Client: The target is acyl carrier protein from Paenibacillus chitinolyticus: MGSEQVAAAVRDILGRIKRLDKPVEPDRNLIEYGYDSMNIMQLIVDLEIHFGIAFPEEQLLTSNFSTIDSIVSLIEAGLNK

My starting binder is an antibody Fv: VH: QVQLQQSDAELVKPGASVKISCKASGYTFNNYLMHWAKQKPEQGLEWIGYIYMGSGSTKYNEKFKGKATLTADKSSSTAYMQLNSLTSEDSAVYFCKRGLVIHWGQGTTLTVSS VL: DIQMTQSPASLSVSVGETVTITCRASENIEGGIAWYQQKQGKSPQLLVYAGSTLADGVPSRFSGSGSGTQYSLKINSLQSEDFGSYYCQHLISSPRTFGGGTRLEIK

Computed backbone of the complex, before any changes:
């Protein structure tokens, strides 16, 4: 599964969690778009459900899910193990 | 359809060991956590730990280290939990679960009686 | 370790009533909570996650709320199929402990 396909799925999930006026820039912190800590917890669960993966315990911090780029990297690491 | 099918109920004597299986079918992706939980009669659920089906890496609740051993057979998509040195305190229903919150197995009842 | 204190332990209620079940976490869990329904002899089924997000297919009479350390599951206009046990679970770190459960009996 390629990085562009992963990013597209992440963006779709983000849009379902919170409706946005503009696209999320891949290197911008999601907090700048109004995602709070509950939104990030929902994102983590939705990502695990969608991709059928589990994030390692040490990665389950809301700060590790701060940008699309960081989220894509975490998912790709889980898919490639 | 995603399904988790667990092995049948077990009746065993104190001091023995038992191995409970959980076979996954209908999943597209093979790299996921299989969690295990214990539920004693009329009591709550306890998280035992997980195994990462792709690599075999495990994480345990400290309470269950030495009691439970989690393994996986990737070729059959089956996770296993072995419980050692059984006592009556191990009598419970044991569940497997895929991921953090969804897709539970049907449960396996373990009865340890003298 | 994070402990989840769930109350009440049991209730006997009539169809049509409103029920509230609470869980208190021993530390801030930032909405990382799930609620499950468990029917007699069945496995738990997800109702609510991330504090207030309903799982697919869950009736709108169920709702979750709370923040910080205090969380609730509410069932409006209780139906006969809502009989069973309910559990909360935090999703923050290992061990991901469960609340003690609430047995809901319908008169």
């Amino acid at each position: 599964m390629g990085s562009e396909q992963v990013a597209a799925a992440v963006r779709d999930i983000l849009g379902r969690i919170k409706r946005l006026d503009k696209p999320v820039e891949p290197d911008r912190n999601l907090i700048e778009y109004g995602y709070d800590s509950m939104n990030i917890m929902q994102l983590i669960v939705d990502l695990e459900i969608h991709f059928g993966i589990a994030f390692p315990e040490e990665q389950l911090l809301t700060s590790n899910f701060s940008t699309i780029d960081s989220i894509v990297s975490l998912i790709e690491a889980g898919l490639n193990k | 359809q995603v399904q988790l099918q667990q092995s049948d109920a077990e009746l065993v004597k104190p001091g023995a060991s038992v191995k409970i299986s959980c076979k996954a079918s209908g999943y597209t992706f093979n790299n996921y956590l299989m969690h295990w939980a214990k539920q004693k009669p009329e009591q709550g659920l306890e998280w035992i730990g997980y195994i990462y089906m792709g690599s075999g890496s495990t994480k345990y609740n400290e309470k269950f280290k030495g009691k439970a051993t989690l393994t996986a057979d990737k070729s059959s998509s089956t996770a296993y939990m072995q419980l050692n040195s059984l006592t009556s305190e191990d009598s419970a229903v044991y569940f497997c679960k895929r991921g953090l919150v969804i897709h539970w197995g049907q449960g396996t009842t373990l009865t340890v009686s003298s | 370790d994070i402990q989840m204190t769930q109350s009440p332990a049991s209730l006997s209620v009539s169809v049509g009533e409103t029920v509230t079940i609470t869980c208190r976490a021993s530390e801030n869990i930032e909405g990382g909570i799930a609620w499950y329904q468990q029917k007699q002899g069945k496995s738990p089924q997800l109702l609510v996650y991330a504090g207030s997000t309903l799982a697919d297919g869950v009736p709108s009479r169920f709702s979750g709320s709370g923040s910080g350390t205090q969380y609730s599951l509410k069932i409006n206009s209780l139906q006969s199929e809502d009989f069973g046990s309910y559990y909360c679970q935090h999703l923050i770190s290992s061990p991901r402990t469960f609340g003690g459960g609430t047995r809901l009996e319908i008169k």

How does it sit?

Consultant: All structures and binding effects here are computed predictions, not experimental measurements. Numbering is sequential along each chain; binder residues carry VH or VL, and the rest are the target's.

VL Tyr49 lies against helical residues Gln42, Val45 and Asp46, hydrogen bonding to the last. VL Ala50 rests on Met41 and Gln42, VL Thr53 hydrogen bonds to Gln42, and VL Glu30 meets Ser37. Loop residue Glu57 takes hydrogen bonds from VL Ser94 and a salt bridge from VL Arg96. VH Phe29 nestles against Met1, Phe51 and Leu79, VH Asn31 hydrogen bonds to the Lys81 backbone, VH Leu33 touches Ala54, and VH Leu100 meets Glu48.

Client: How would you tag VL Ser94Arg + VL Arg96Ile: better, worse or tie?

Consultant: Worse, by prediction. Both original CDR-L3 residues hold Glu57, and isoleucine cannot form a salt bridge. The new arginine apparently fails to compensate, though this design has no reliable pose. The start remains our template, the best design so far.

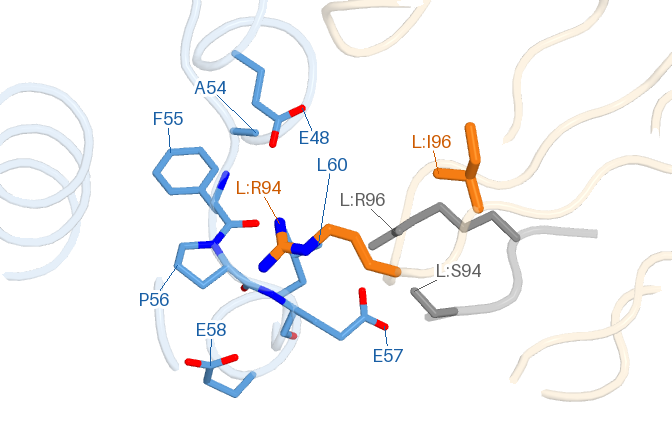
VL Ser94Arg + VL Arg96Ile is overlaid on the earlier pose near Glu57, with old side chains gray, new ones orange and target residues blue. The close-ups each come from a single predicted structure, whose polar contacts are dashed; the discussion ignores those that don't recur across predictions.

Client: Would VL Gly32Lys strengthen the grip?

Consultant: No, it weakens the predicted grip. This CDR-L1 glycine only grazes Met41. A long, charged side chain may not fit there, but its placement is uncertain.

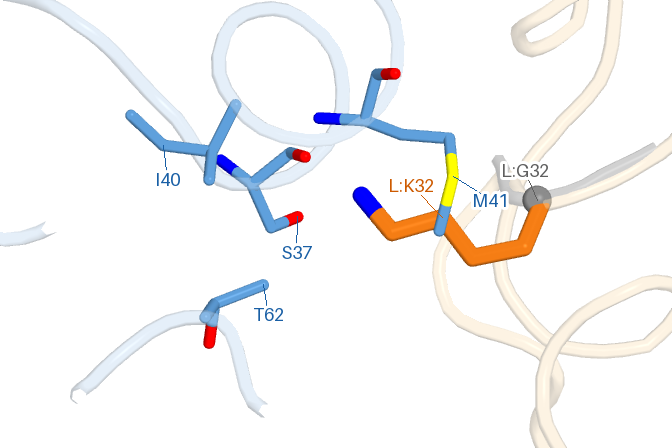
VL Gly32Lys is overlaid on the earlier pose beside Ser37, Ile40, Met41 and Thr62.

Client: Good or bad for binding: VL Ala50Ile + VL Ile92Trp?

Consultant: Bad, in the model. The alanine sits against Met41 and Gln42, while the original isoleucine brushes Met41 and Leu60. Both swaps add bulk, so crowding is plausible, but the new contacts are unresolved and neither swap can be blamed alone.

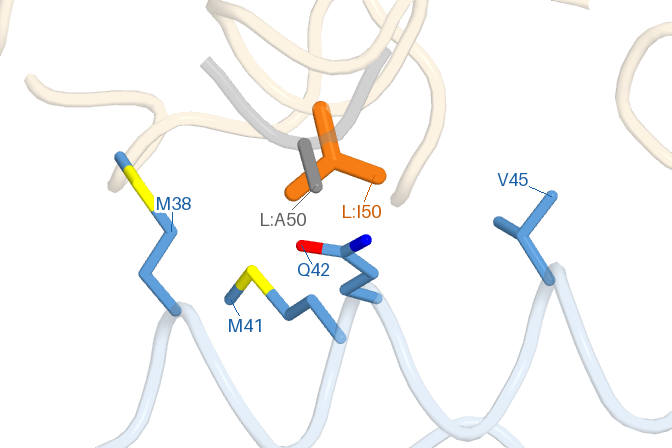
VL Ala50Ile appears with Met38, Met41, Gln42 and Val45.

Client: Will the target be bound less tightly after VH Val101Ile?

Consultant: Yes, less tightly, the prediction says. This CDR-H3 valine lightly touches Val45 and Ile49. Isoleucine would seem to suit such greasy neighbours, and without a dependable pose the contacts don't explain the loss.

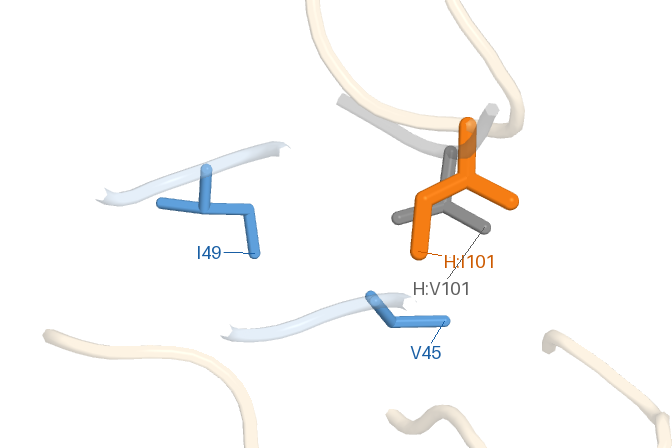
VH Val101Ile is shown beside Val45 and Ile49.

Client: Better, worse or tie for VH Tyr50Asp?

Consultant: Worse, as modelled. The CDR-H2 tyrosine just reaches Glu57. Aspartate would bring a negative charge toward that carboxylate, so repulsion is a reasonable inference, although the new arrangement is unclear.

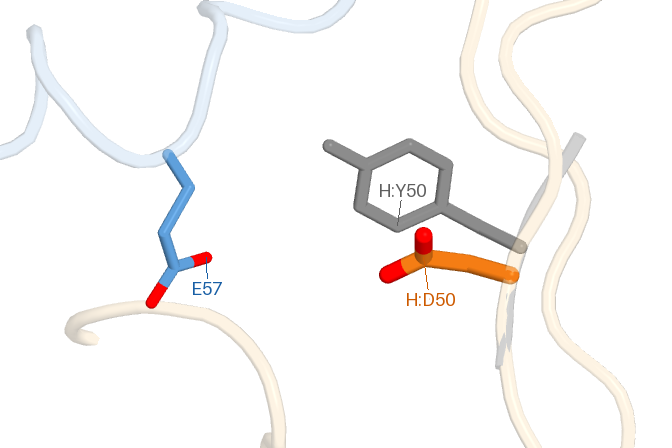
VH Tyr50Asp is overlaid on the earlier pose near Glu57.

Client: Would VH Phe29Val + VL Ser94Asn tighten the hold?

Consultant: No, it is expected to loosen it. Valine offers Met1, Phe51 and Leu79 less surface than the ring does, and asparagine may not reproduce serine's hydrogen bonding to Glu57. No trustworthy pose emerges, and the two effects can't be separated.

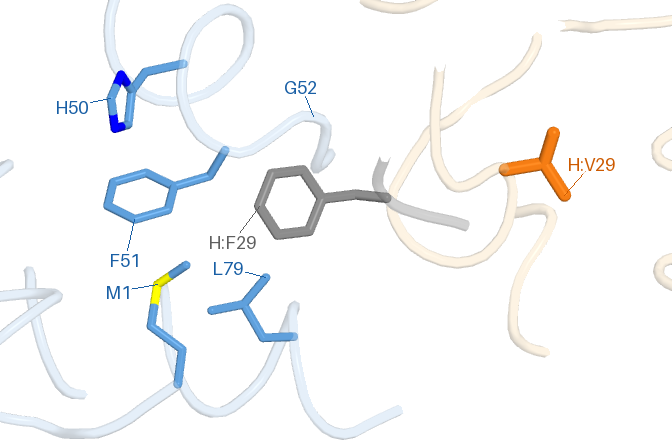
VH Phe29Val is overlaid on the earlier pose among Met1, Phe51 and Leu79.

Client: Is VH Tyr52Ile good or bad for binding?

Consultant: Neither, by prediction. The tyrosine skims Ala54 and Lys81, while isoleucine makes no lasting contact. Elsewhere, VH Phe29 gains Ile53 and Gly78, VH Leu33 trades Ala54 for Pro56, and VH Leu100 loses Glu48. These shifts may cancel out. The template stays.

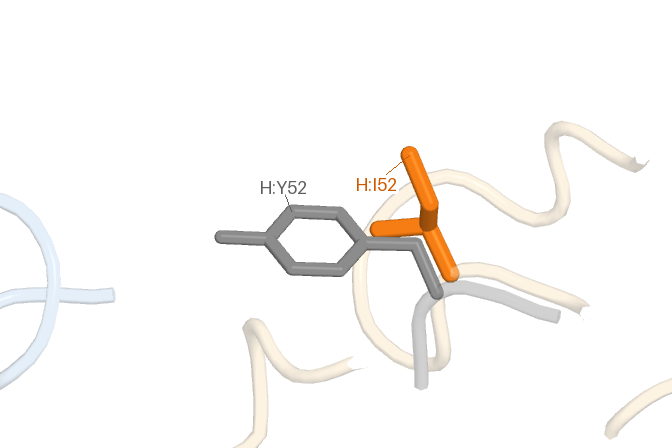
VH Tyr52Ile is shown with the old binder overlaid on the new pose and no target residue close enough to draw.

Client: Will binding be looser after VH Leu33Ile?

Consultant: No, tighter, in the model. This CDR-H1 position rests on Ala54 before and after, so the contacts don't reveal why. Branching nearer the backbone may suit the target loop's shape. This design becomes the template.

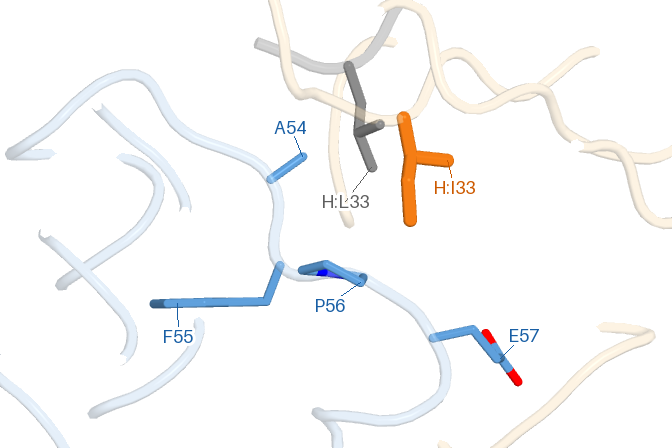
VH Leu33Ile appears beside Ala54, Phe55, Pro56 and Glu57.

Client: Which tag fits VL Ala50Leu: better, worse or tie?

Consultant: Worse, by a large predicted margin. The CDR-L2 alanine fits its methyl against Met41 and Gln42, whereas the leucine design can't be placed with confidence. Together with the earlier pair containing isoleucine here, this suggests little spare room against the helix.

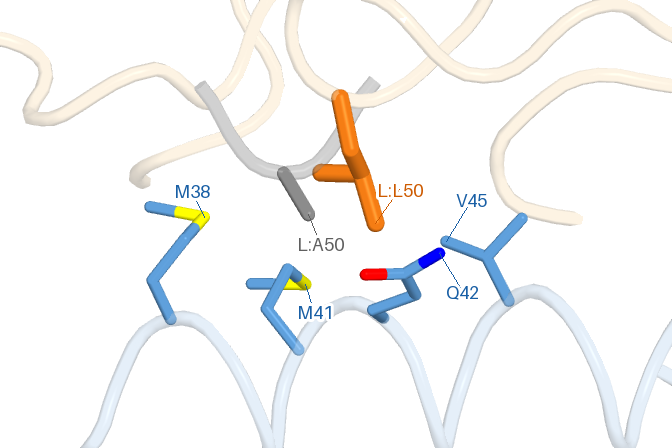
VL Ala50Leu is shown with Met38, Met41, Gln42 and Val45.

Client: Would VL Arg96Ile alone strengthen the grip?

Consultant: No, the computed grip is far weaker. The pose is uncertain, but isoleucine has no charge to pair with Glu57. With the swap now isolated, losing that salt bridge is the likely cause.

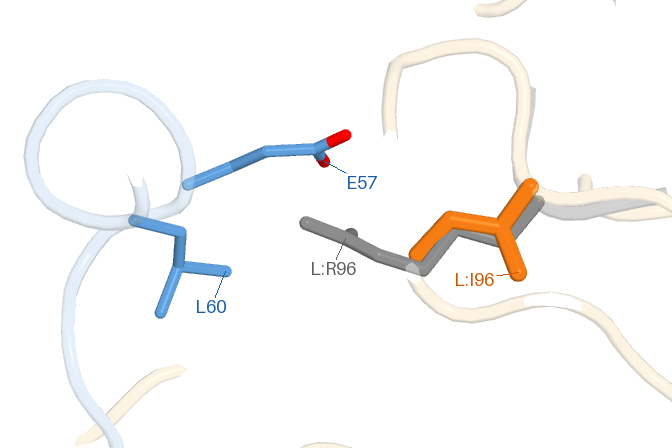
VL Arg96Ile appears near Glu57 and Leu60.

Client: Good or bad: VH Asn31His + VL Ser94Lys?

Consultant: Bad for predicted binding. In this template the asparagine lies against Lys81, and the serine's backbone hydrogen bonds to Glu57. Both replacements are larger and could disturb those fits, but with no settled pose I can't apportion the loss.

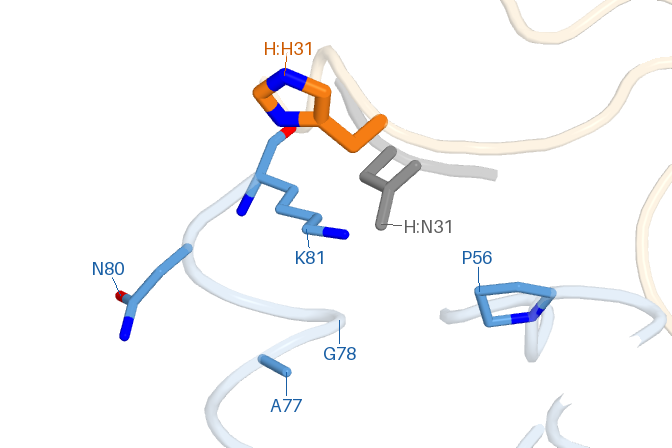
VH Asn31His is overlaid on the earlier pose near Pro56, Gly78 and Lys81.

Client: Will the target be held less tightly after VH Phe29Ser + VH Ile102Ala?

Consultant: No, more tightly, as modelled. The template's phenylalanine leans on Leu79 and its isoleucine on Ile49. Afterward, serine merely grazes Gly52 and alanine has no steady contact, but VH Asn31 gains a backbone-to-backbone hydrogen bond with Ala54. Less bulk may let CDR-H1 settle against the target loop, though neither swap earns the credit alone. Both join the template.

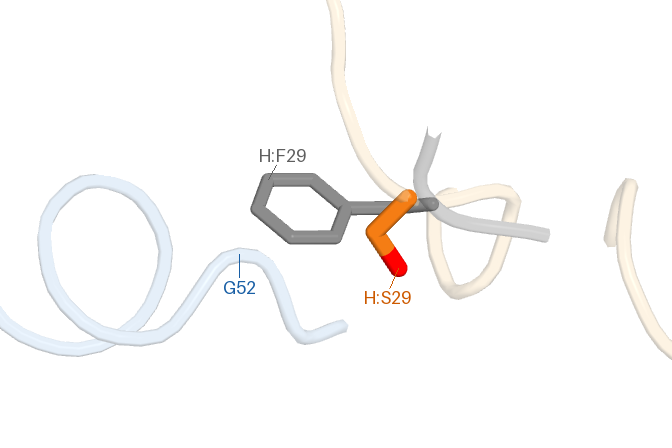
VH Phe29Ser is shown near Gly52, with the old binder overlaid on the new pose.

Client: Tag VL Ser94Lys on its own: better, worse or tie?

Consultant: Far worse, by prediction. Serine hydrogen bonds to Glu57 through both backbone and side chain, whereas lysine only lies against it. The template's hydrogen bond from VH Tyr50 to Glu57 also disappears. An opposite charge apparently cannot replace well-aligned hydrogen bonds.

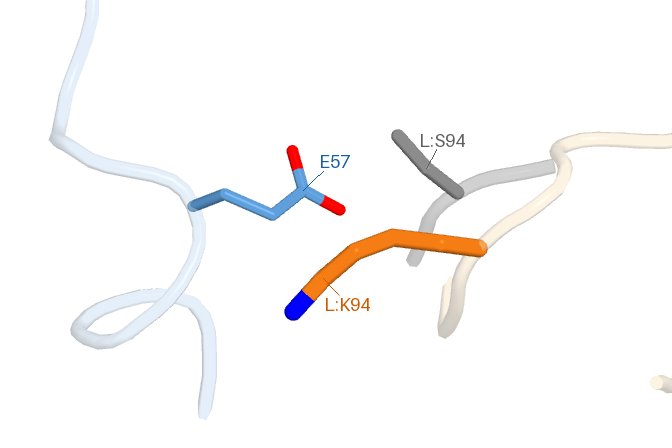
VL Ser94Lys appears beside Glu57.

Client: Would VL Ile92Phe strengthen the hold?

Consultant: Yes, it greatly strengthens predicted binding. Isoleucine scarcely reaches Met41 and Leu60, while phenylalanine presses against Met41, Ile44, Val45 and Leu60, probably filling out a hydrophobic patch. New packing also appears between VH Tyr50 and Glu57, VH Tyr52 and Phe55, and VH Leu100 and Val45. The earlier tryptophan here may have been too large, or undermined by its partner swap. Phenylalanine enters the template.

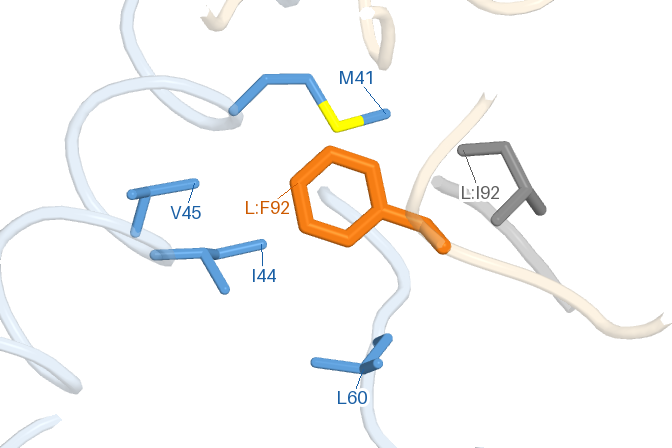
VL Ile92Phe is shown among Met41, Ile44, Val45 and Leu60.

Client: Good or bad for binding: VL Arg96Leu?

Consultant: Very bad, in the model. Leucine, like isoleucine, cannot keep the salt bridge to Glu57. There is no reliable pose, but both swaps suggest that hydrophobic bulk is no substitute for arginine's charge.

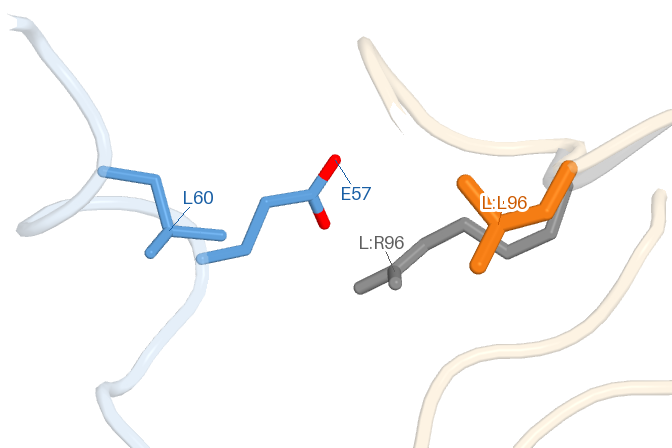
VL Arg96Leu appears near Glu57 and Leu60.

Client: Which design is best overall?

Consultant: The one carrying VH Phe29Ser + VH Leu33Ile + VH Ile102Ala + VL Ile92Phe. Its interface is confidently modelled, and it is predicted to bind far better than the start.

Its sequence is: VH: QVQLQQSDAELVKPGASVKISCKASGYTSNNYIMHWAKQKPEQGLEWIGYIYMGSGSTKYNEKFKGKATLTADKSSSTAYMQLNSLTSEDSAVYFCKRGLVAHWGQGTTLTVSS VL: DIQMTQSPASLSVSVGETVTITCRASENIEGGIAWYQQKQGKSPQLLVYAGSTLADGVPSRFSGSGSGTQYSLKINSLQSEDFGSYYCQHLFSSPRTFGGGTRLEIK

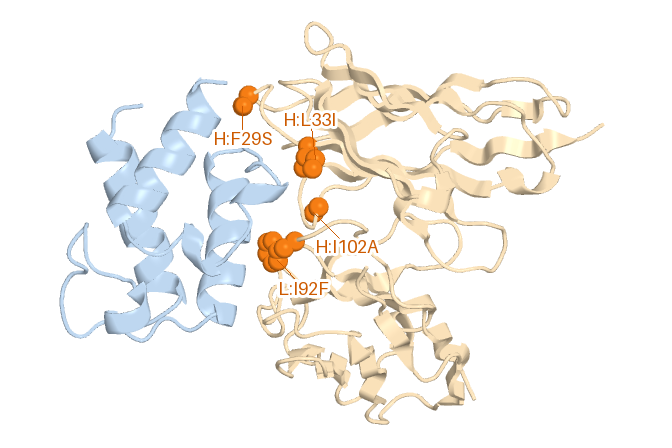
The whole final complex shows the target in pale blue, the binder in pale orange and side chains changed from the start as orange spheres.

Client: So what does this target want from a binder?

Consultant: The predictions favor a polar network around Glu57: arginine at VL 96 for the salt bridge, serine at VL 94 and tyrosine at VH 50 for hydrogen bonds. In the final design, VH Lys59 adds a salt bridge there, and VH Tyr52 hydrogen bonds to the Phe55 and Glu57 backbones.

Along the helix, they favor phenylalanine at VL 92 against Met41, Ile44, Val45 and nearby Leu60, with a small alanine at VL 50. VL Tyr49 and VL Thr53 supply hydrogen bonds, though no swap tests them. At Ala54, they favor isoleucine at VH 33 and the backbone bond from VH Asn31, which appears when VH 29 and VH 102 shrink together.

They disfavor hydrophobic replacements at VL 96, longer side chains such as lysine at VL 94, bulk at VL 50, lysine at VL 32, aspartate at VH 50 and isoleucine at VH 101.